# Mutating a nanobody against a bacterial lipoyl-binding domain

The starting design is a 117-residue nanobody that meets its target, a bacterial lipoyl-binding domain-containing protein, with all three CDR loops and a little framework.

Target: MPIVAETAGTLWKIIAAPGAAQARDATLVIIESMKMEIPVEAPADGYVVEYRVTEGELVEEGQVLALYIPAD

Starting nanobody: QVQLQESGGGLVQPGGSLRLSCAASGSTDGLGRMGWYRQAPGKQRELVAAINRRGIANYADSVKGRFTISRDNAKNTVYLQMNSLKPEDTAVYYCTAYDRFIRVRYWGQGTQVTVSS

Backbone model:
Amino acid sequence: MPIVAETAGTLWKIIAAPGAAQARDATLVIIESMKMEIPVEAPADGYVVEYRVTEGELVEEGQVLALYIPAD
Amino acid sequence: QVQLQESGGGLVQPGGSLRLSCAASGSTDGLGRMGWYRQAPGKQRELVAAINRRGIANYADSVKGRFTISRDNAKNTVYLQMNSLKPEDTAVYYCTAYDRFIRVRYWGQGTQVTVSS
Repeated sequence: MPIVAETAGTLWKIIAAPGAAQARDATLVIIESMKMEIPVEAPADGYVVEYRVTEGELVEEGQVLALYIPAD
Repeated sequence: QVQLQESGGGLVQPGGSLRLSCAASGSTDGLGRMGWYRQAPGKQRELVAAINRRGIANYADSVKGRFTISRDNAKNTVYLQMNSLKPEDTAVYYCTAYDRFIRVRYWGQGTQVTVSS
């Protein structure tokens, strides 16, 4: 499933390594918007397959940041 | 669908306090970040505060130190404690919640906050 940006901003940090197990609500990446650090969280247990963005990239609202595989 | 029910708005004097509540009901399993926006007449809607399920909160500069956001995940309810209110805080306050699975943002109907002597 795609992980998308809730808001426009700068992709500040990638936290979750691809393939590493993530719990629901774990921080995957941080977007900086209006001087705020906005975490983008895992919607379920699972892992990131790949990132579609790099640190420092400007992102738009609704832009796909990563592909995520939820655990059943 | 998710429904957001706001409460706690009203009229207060400058320097006063209000506490807003917003309860989410319906298909709430995918809800992540919840928060509050506000809109004054003739102005754009602006973020006030937001909080994720882990309790990480963000605030607009104009409210830092005066407002505190909190949430109760078991009740799917978010709270905004507004202290040291100023006339500039007068606005309709909207609850919002973002569903991370279907990638949809929900909005409440708004509650009026008026700060006037």

Structures and binding outcomes here all come from computation, not from experiment. Residues are numbered sequentially along each chain, without an antibody numbering scheme, and all mutations are in the nanobody.

In CDR1, R33 forms salt bridges with target E6 and E41, while D29 makes a backbone hydrogen bond to target R24. In CDR2, N52 hydrogen-bonds to target E41, R53 and R54 lie against target D25, and N58 joins framework L47 on target M36. In CDR3, Y98 and R105 meet target E6, R100 pairs with target D25, and F101 and R103 cover the target's N-terminal strand.

## R33N+R54Y

Computed binding goes down sharply with R33N+R54Y. The candidate has no reliable pose, so any explanation rests on the old contacts. Asparagine is too short and lacks the charge to replace R33 between target E6 and E41, and tyrosine removes a positive charge beside target D25. Either could be responsible.

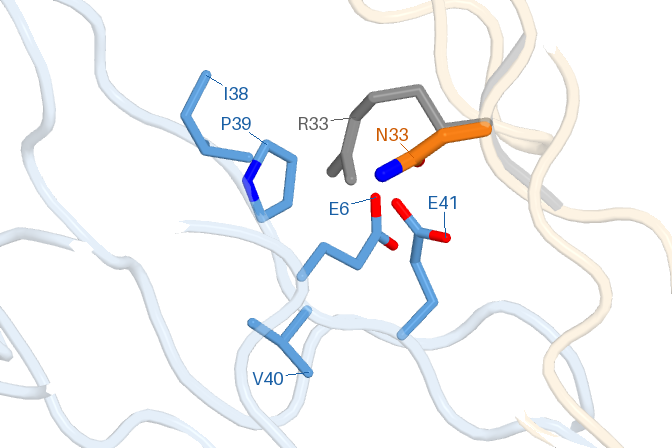
R33N laid onto the earlier pose near target E6, P39 and E41, with the old side chain gray, the new one orange and target residues blue. In every panel, a dashed line is a polar contact in that particular model; the description keeps to bonds found in a majority of the models.

## D29V+I56F

With D29V+I56F, predicted binding is essentially unchanged. V29 loses the backbone hydrogen bond to target R24, while F56 rests on target P39 as isoleucine did. The larger ring brings no evident benefit, and the starting design stays the best design so far.

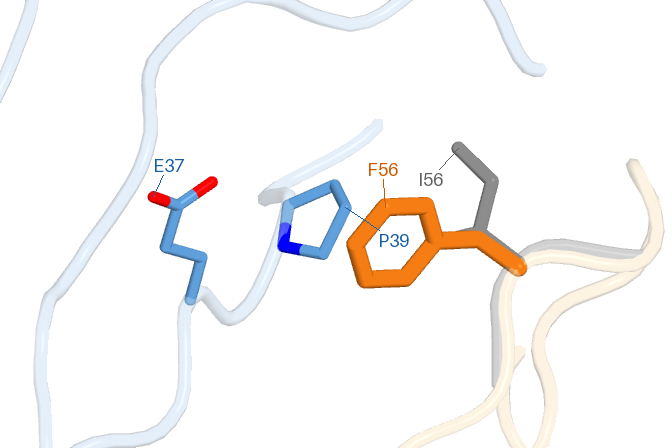
I56F beside target E37 and P39.

## N58K+F101V

Predicted binding is reduced for N58K+F101V. In CDR2, N58 packs on target M36 and hydrogen-bonds to the backbone of target E37, whereas lysine only grazes them. Valine likewise gives up the ring's packing on target M1, P43 and A44. Nanobody I56 and R100 also lose contacts, so the cost cannot be assigned to one site.

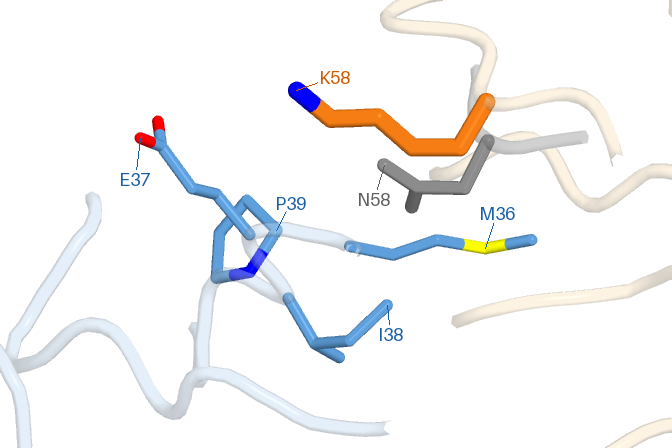
N58K beside target M36, E37 and I38.

## N58P+R100K

N58P+R100K brings a large drop in computed binding. No dependable pose emerges. Proline cannot donate N58's hydrogen bond and may distort the backbone. Lysine keeps R100's charge but lacks the broad guanidinium group that may help it engage both target D25 and the backbone of target A42.

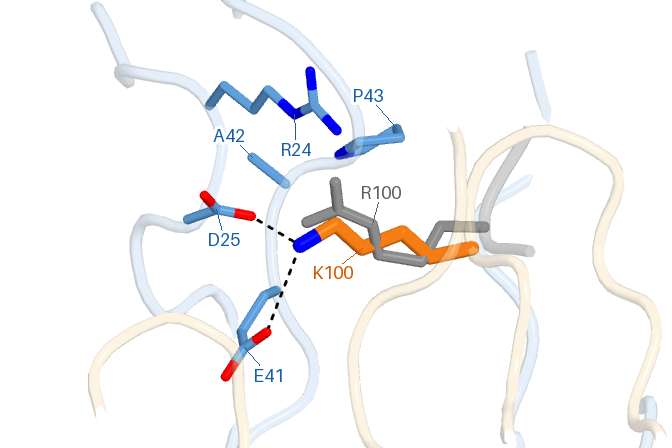
R100K among target R24, D25, A42 and P43.

## Y98N+R100N

For Y98N+R100N, predicted binding is greatly reduced. The nanobody's placement becomes uncertain. Both CDR3 side chains shrink, probably sacrificing the ring's packing on target E6 and the arginine's reach to target D25.

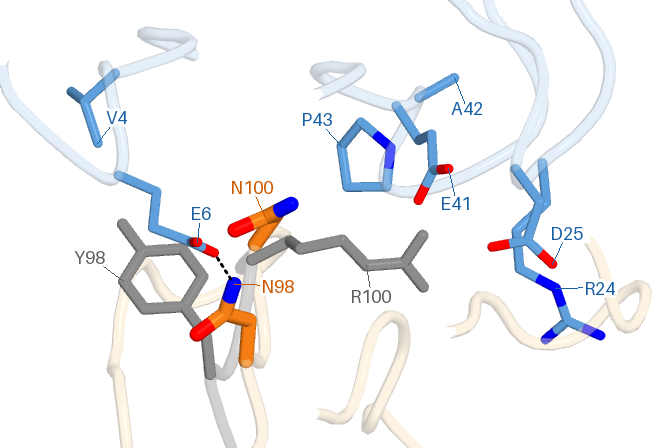
Y98N+R100N near target E6, D25 and P43.

## F101I+R103P

Computed binding goes up with F101I+R103P, which becomes the best design so far. Of their predecessors' packing partners, I101 keeps only target M1 and P103 only target V4, while nanobody I56 leaves target P39. Thinner contacts do not explain the gain. Proline may stiffen CDR3 helpfully, but neither mutation is tested alone.

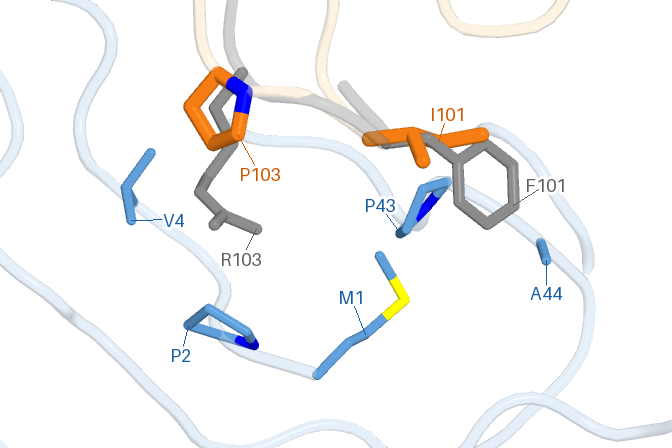
F101I+R103P near target M1, P2, V4 and P43.

## I101T+R105L

Predicted binding is reduced by I101T+R105L. Threonine still packs on target M1, but leucine merely brushes target E6, where R105 made a salt bridge. That lost charge pair at the end of CDR3 is the likelier cause, and the return of nanobody I56 to target P39 does not compensate.

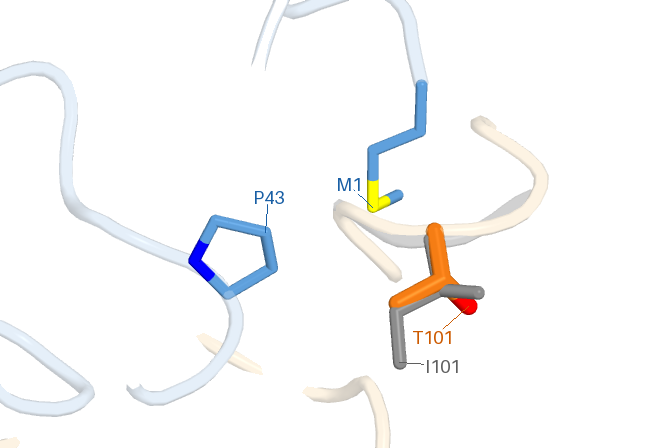
I101T beside target M1 and P43.

## L31I+R100L+I101L

With L31I+R100L+I101L, computed binding goes down. Position 31 has no stable target contact either way, and L101 shifts from target M1 to P43. L100 also packs on target P43, but loses arginine's salt bridges to target D25 and E41 and its hydrogen bond to target A42. A purely nonpolar side chain seems ill suited to this polar patch.

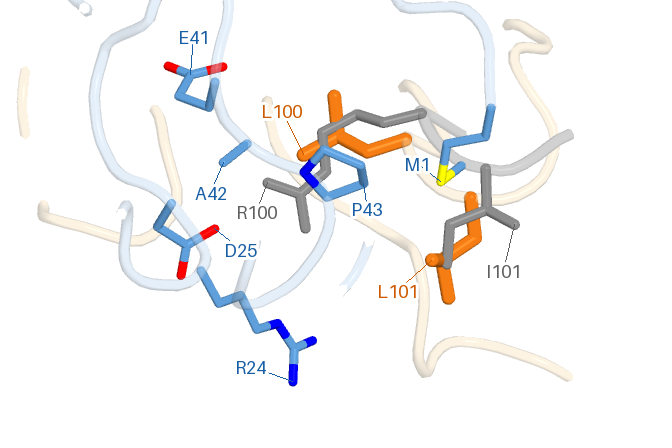
R100L+I101L near target M1, D25, E41 and P43.

## R33Y+N52V+Y98N

R33Y+N52V+Y98N lowers computed binding. Y33 still packs on target E6 and I38 but cannot form a salt bridge, and V52 trades a hydrogen bond to target E41 for packing alone. N98 stays against target E6. New backbone hydrogen bonds appear, yet nanobody R105 also loses its salt bridge, suggesting that they cannot replace charge pairing at target E6.

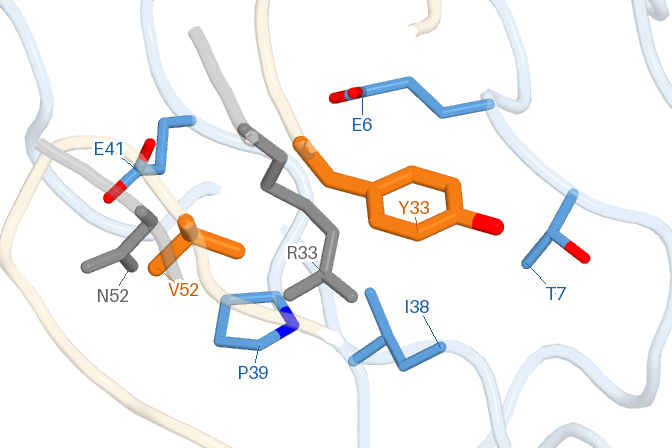
R33Y+N52V near target E6, I38, P39 and E41.

## R100Y+P103N

Predicted binding is improved by R100Y+P103N, and this candidate is carried forward. R100 paired with acidic residues but also sat near the like charge of target R24. Neutral Y100 hydrogen-bonds to both target R24 and D25 and packs against target R24, E41 and P43, plausibly a better match for a patch of mixed charge.

N103 keeps proline's packing on target V4, nanobody R105 gains a hydrogen bond to the backbone of target E6, and I101 loosens from target M1. Tyrosine offers the clearest explanation, though its effect is not isolated.

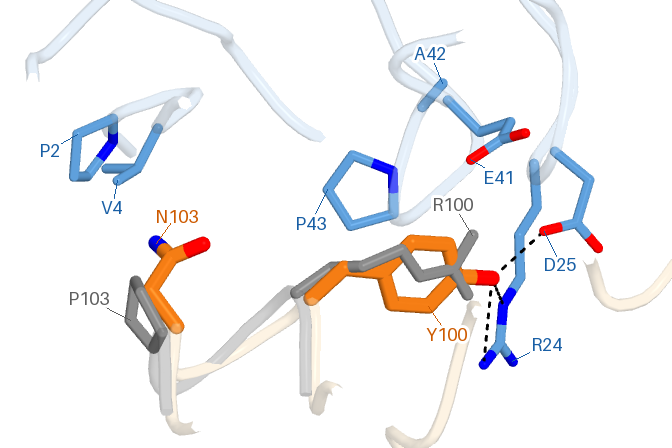
R100Y+P103N near target V4, R24, D25 and P43.

## Y100L+I102V

Computed binding goes down for Y100L+I102V. Neither residue at position 102 holds a lasting target contact, which points toward position 100. Leucine again packs only on target P43, giving up the hydrogen bonds to target R24 and D25.

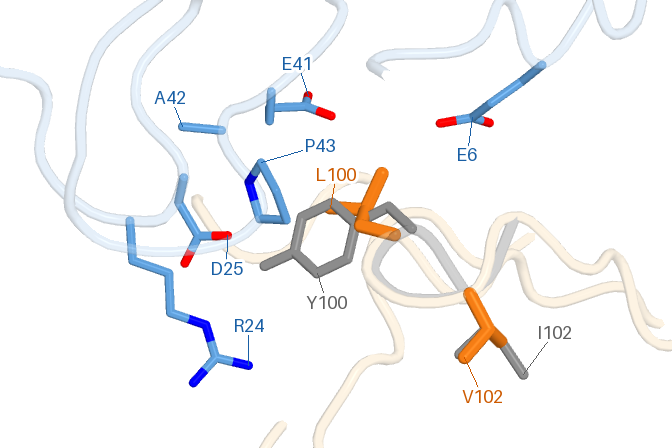
Y100L+I102V near target R24, D25 and P43.

## N52I+Y98D+N103Q

After N52I+Y98D+N103Q, predicted binding is severely reduced. With no trustworthy pose, the causes remain guesses. Isoleucine cannot make N52's hydrogen bond to target E41, aspartate brings negative charge toward target E6, and glutamine lengthens the side chain that rested on target V4.

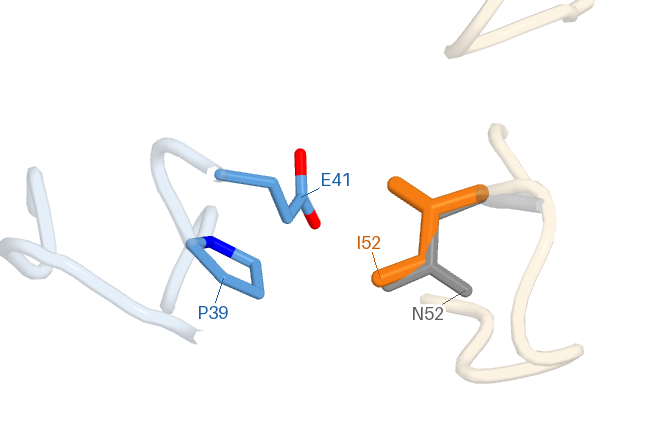
N52I laid onto the earlier pose beside target P39 and E41.

## L31I+Y98F+I101V

L31I+Y98F+I101V raises computed binding and takes over as the best design so far. F98 packs on target E6 as tyrosine did, so the hydroxyl appears dispensable here. I31 makes no steady contact, and V101, like isoleucine, only skims target M1 and P43.

The new contact is elsewhere, a hydrogen bond from nanobody N103 to the backbone of target P2. CDR3 may settle more favorably, but no single mutation can be credited.

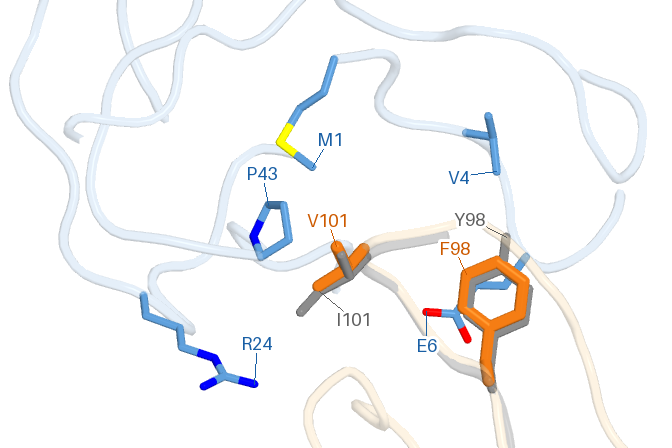
Y98F+I101V near target M1, E6 and P43.

## Y59L+Y100W

Y59L+Y100W sends computed binding down steeply. Position 59 in CDR2 hardly touches target M36 before or after. W100 still packs on target E41 and P43, but hydrogen-bonds to target E6 in place of R24 and D25, and nanobody D29 also loses target R24. The bulkier ring apparently cannot reproduce tyrosine's fit.

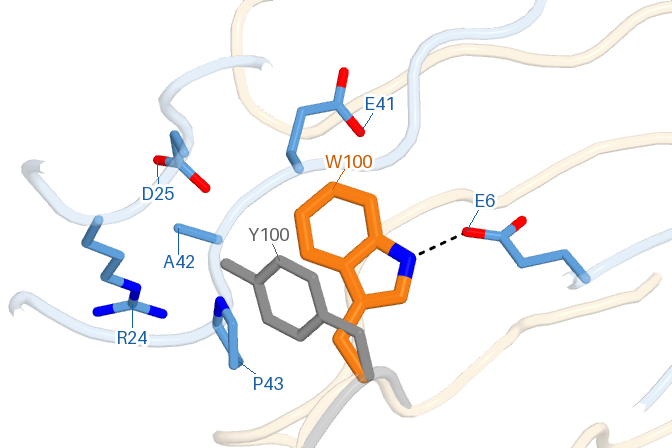
Y100W among target E6, R24, D25 and E41.

## R54Y+N58D+Y59L

Predicted binding is heavily reduced with R54Y+N58D+Y59L. These CDR2 mutations leave no credible pose. Tyrosine removes a positive charge near target D25, while aspartate cannot donate N58's hydrogen bond to the backbone of target E37 and adds negative charge to an acidic interface. Y59 had little contact to lose.

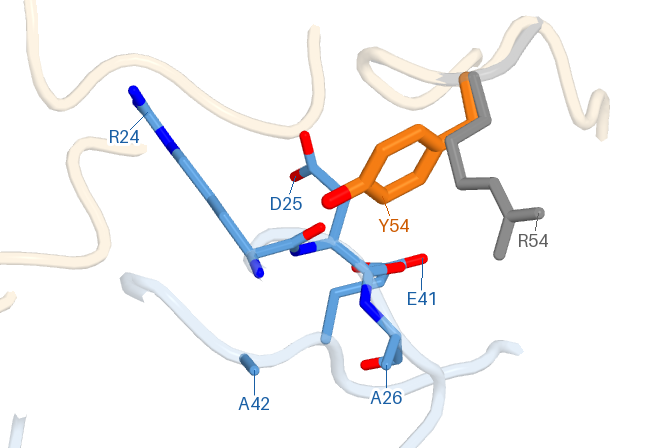
R54Y laid onto the earlier pose near target R24, D25 and E41.

## R53K+Y100F

Computed binding goes down a long way for R53K+Y100F. K53 loses arginine's salt bridge and packing with target D25 while staying near positive target R24. F100 keeps its packing on target E41, A42 and P43, but without a hydroxyl cannot hydrogen-bond to target R24 or D25. Both chemically conservative changes thus release target D25, which probably explains the size of the drop.

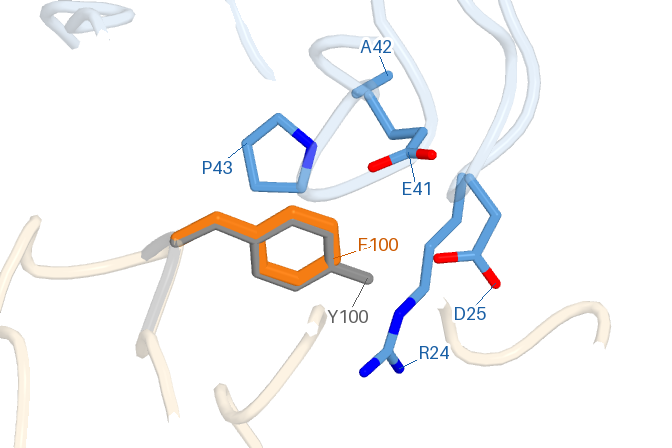
Y100F among target R24, D25, E41 and P43.

## D29G+F98I+V101D

With D29G+F98I+V101D, predicted binding is strongly reduced. The pose is too uncertain to read. Glycine may loosen CDR1 near target R24, isoleucine removes the flat ring against target E6, and aspartate puts a charge beside nonpolar target M1 and P43.

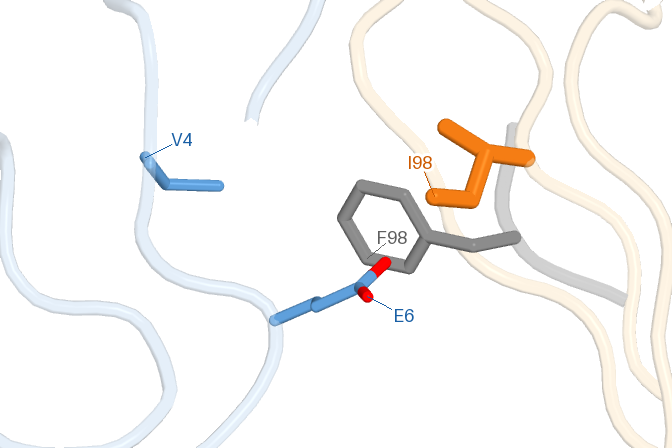
F98I beside target V4 and E6.

## The best design and what the target wants

The best design overall is the L31I+Y98F+I101V candidate, which differs from the start by L31I+Y98F+R100Y+F101V+R103N. Its predicted binding is greatly improved over the start, and its interface is modelled with confidence.

Final nanobody: QVQLQESGGGLVQPGGSLRLSCAASGSTDGIGRMGWYRQAPGKQRELVAAINRRGIANYADSVKGRFTISRDNAKNTVYLQMNSLKPEDTAVYYCTAFDYVINVRYWGQGTQVTVSS

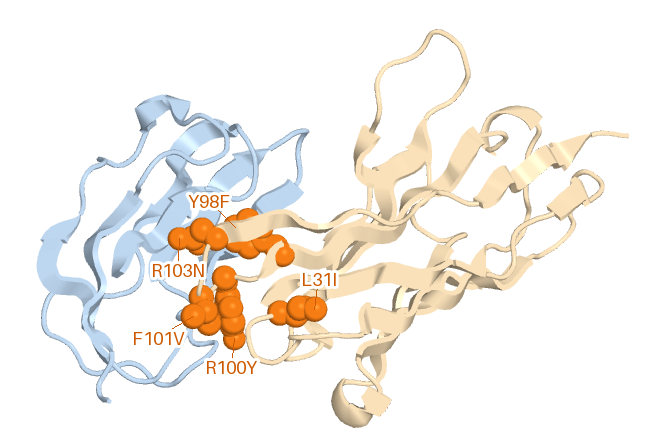
The final complex, with the target pale blue, the nanobody pale orange and side chains that differ from the start as orange spheres.

The predictions favor arginines facing the target's acidic residues: R33 at E6 and E41, R105 at E6, and R53 at D25, with R54 packed alongside. At nanobody position 100 they favor tyrosine, whose ring packs on target E41, A42 and P43 while its hydroxyl can serve both target R24 and D25.

They also favor a ring at position 98 against target E6, and asparagines at 52, 58 and 103 to hydrogen-bond with target E41 and the backbones of target E37 and P2. Position 101 can be small and nonpolar. At the edge, framework L47 packs on target M36 and D61 pairs with target K35.

Since mutations are always tested together, these preferences are inferences. They argue against removing those arginines, adding acidic side chains at 58, 98 or 101, or substituting anything at 100 that gives up the polar contact with target D25.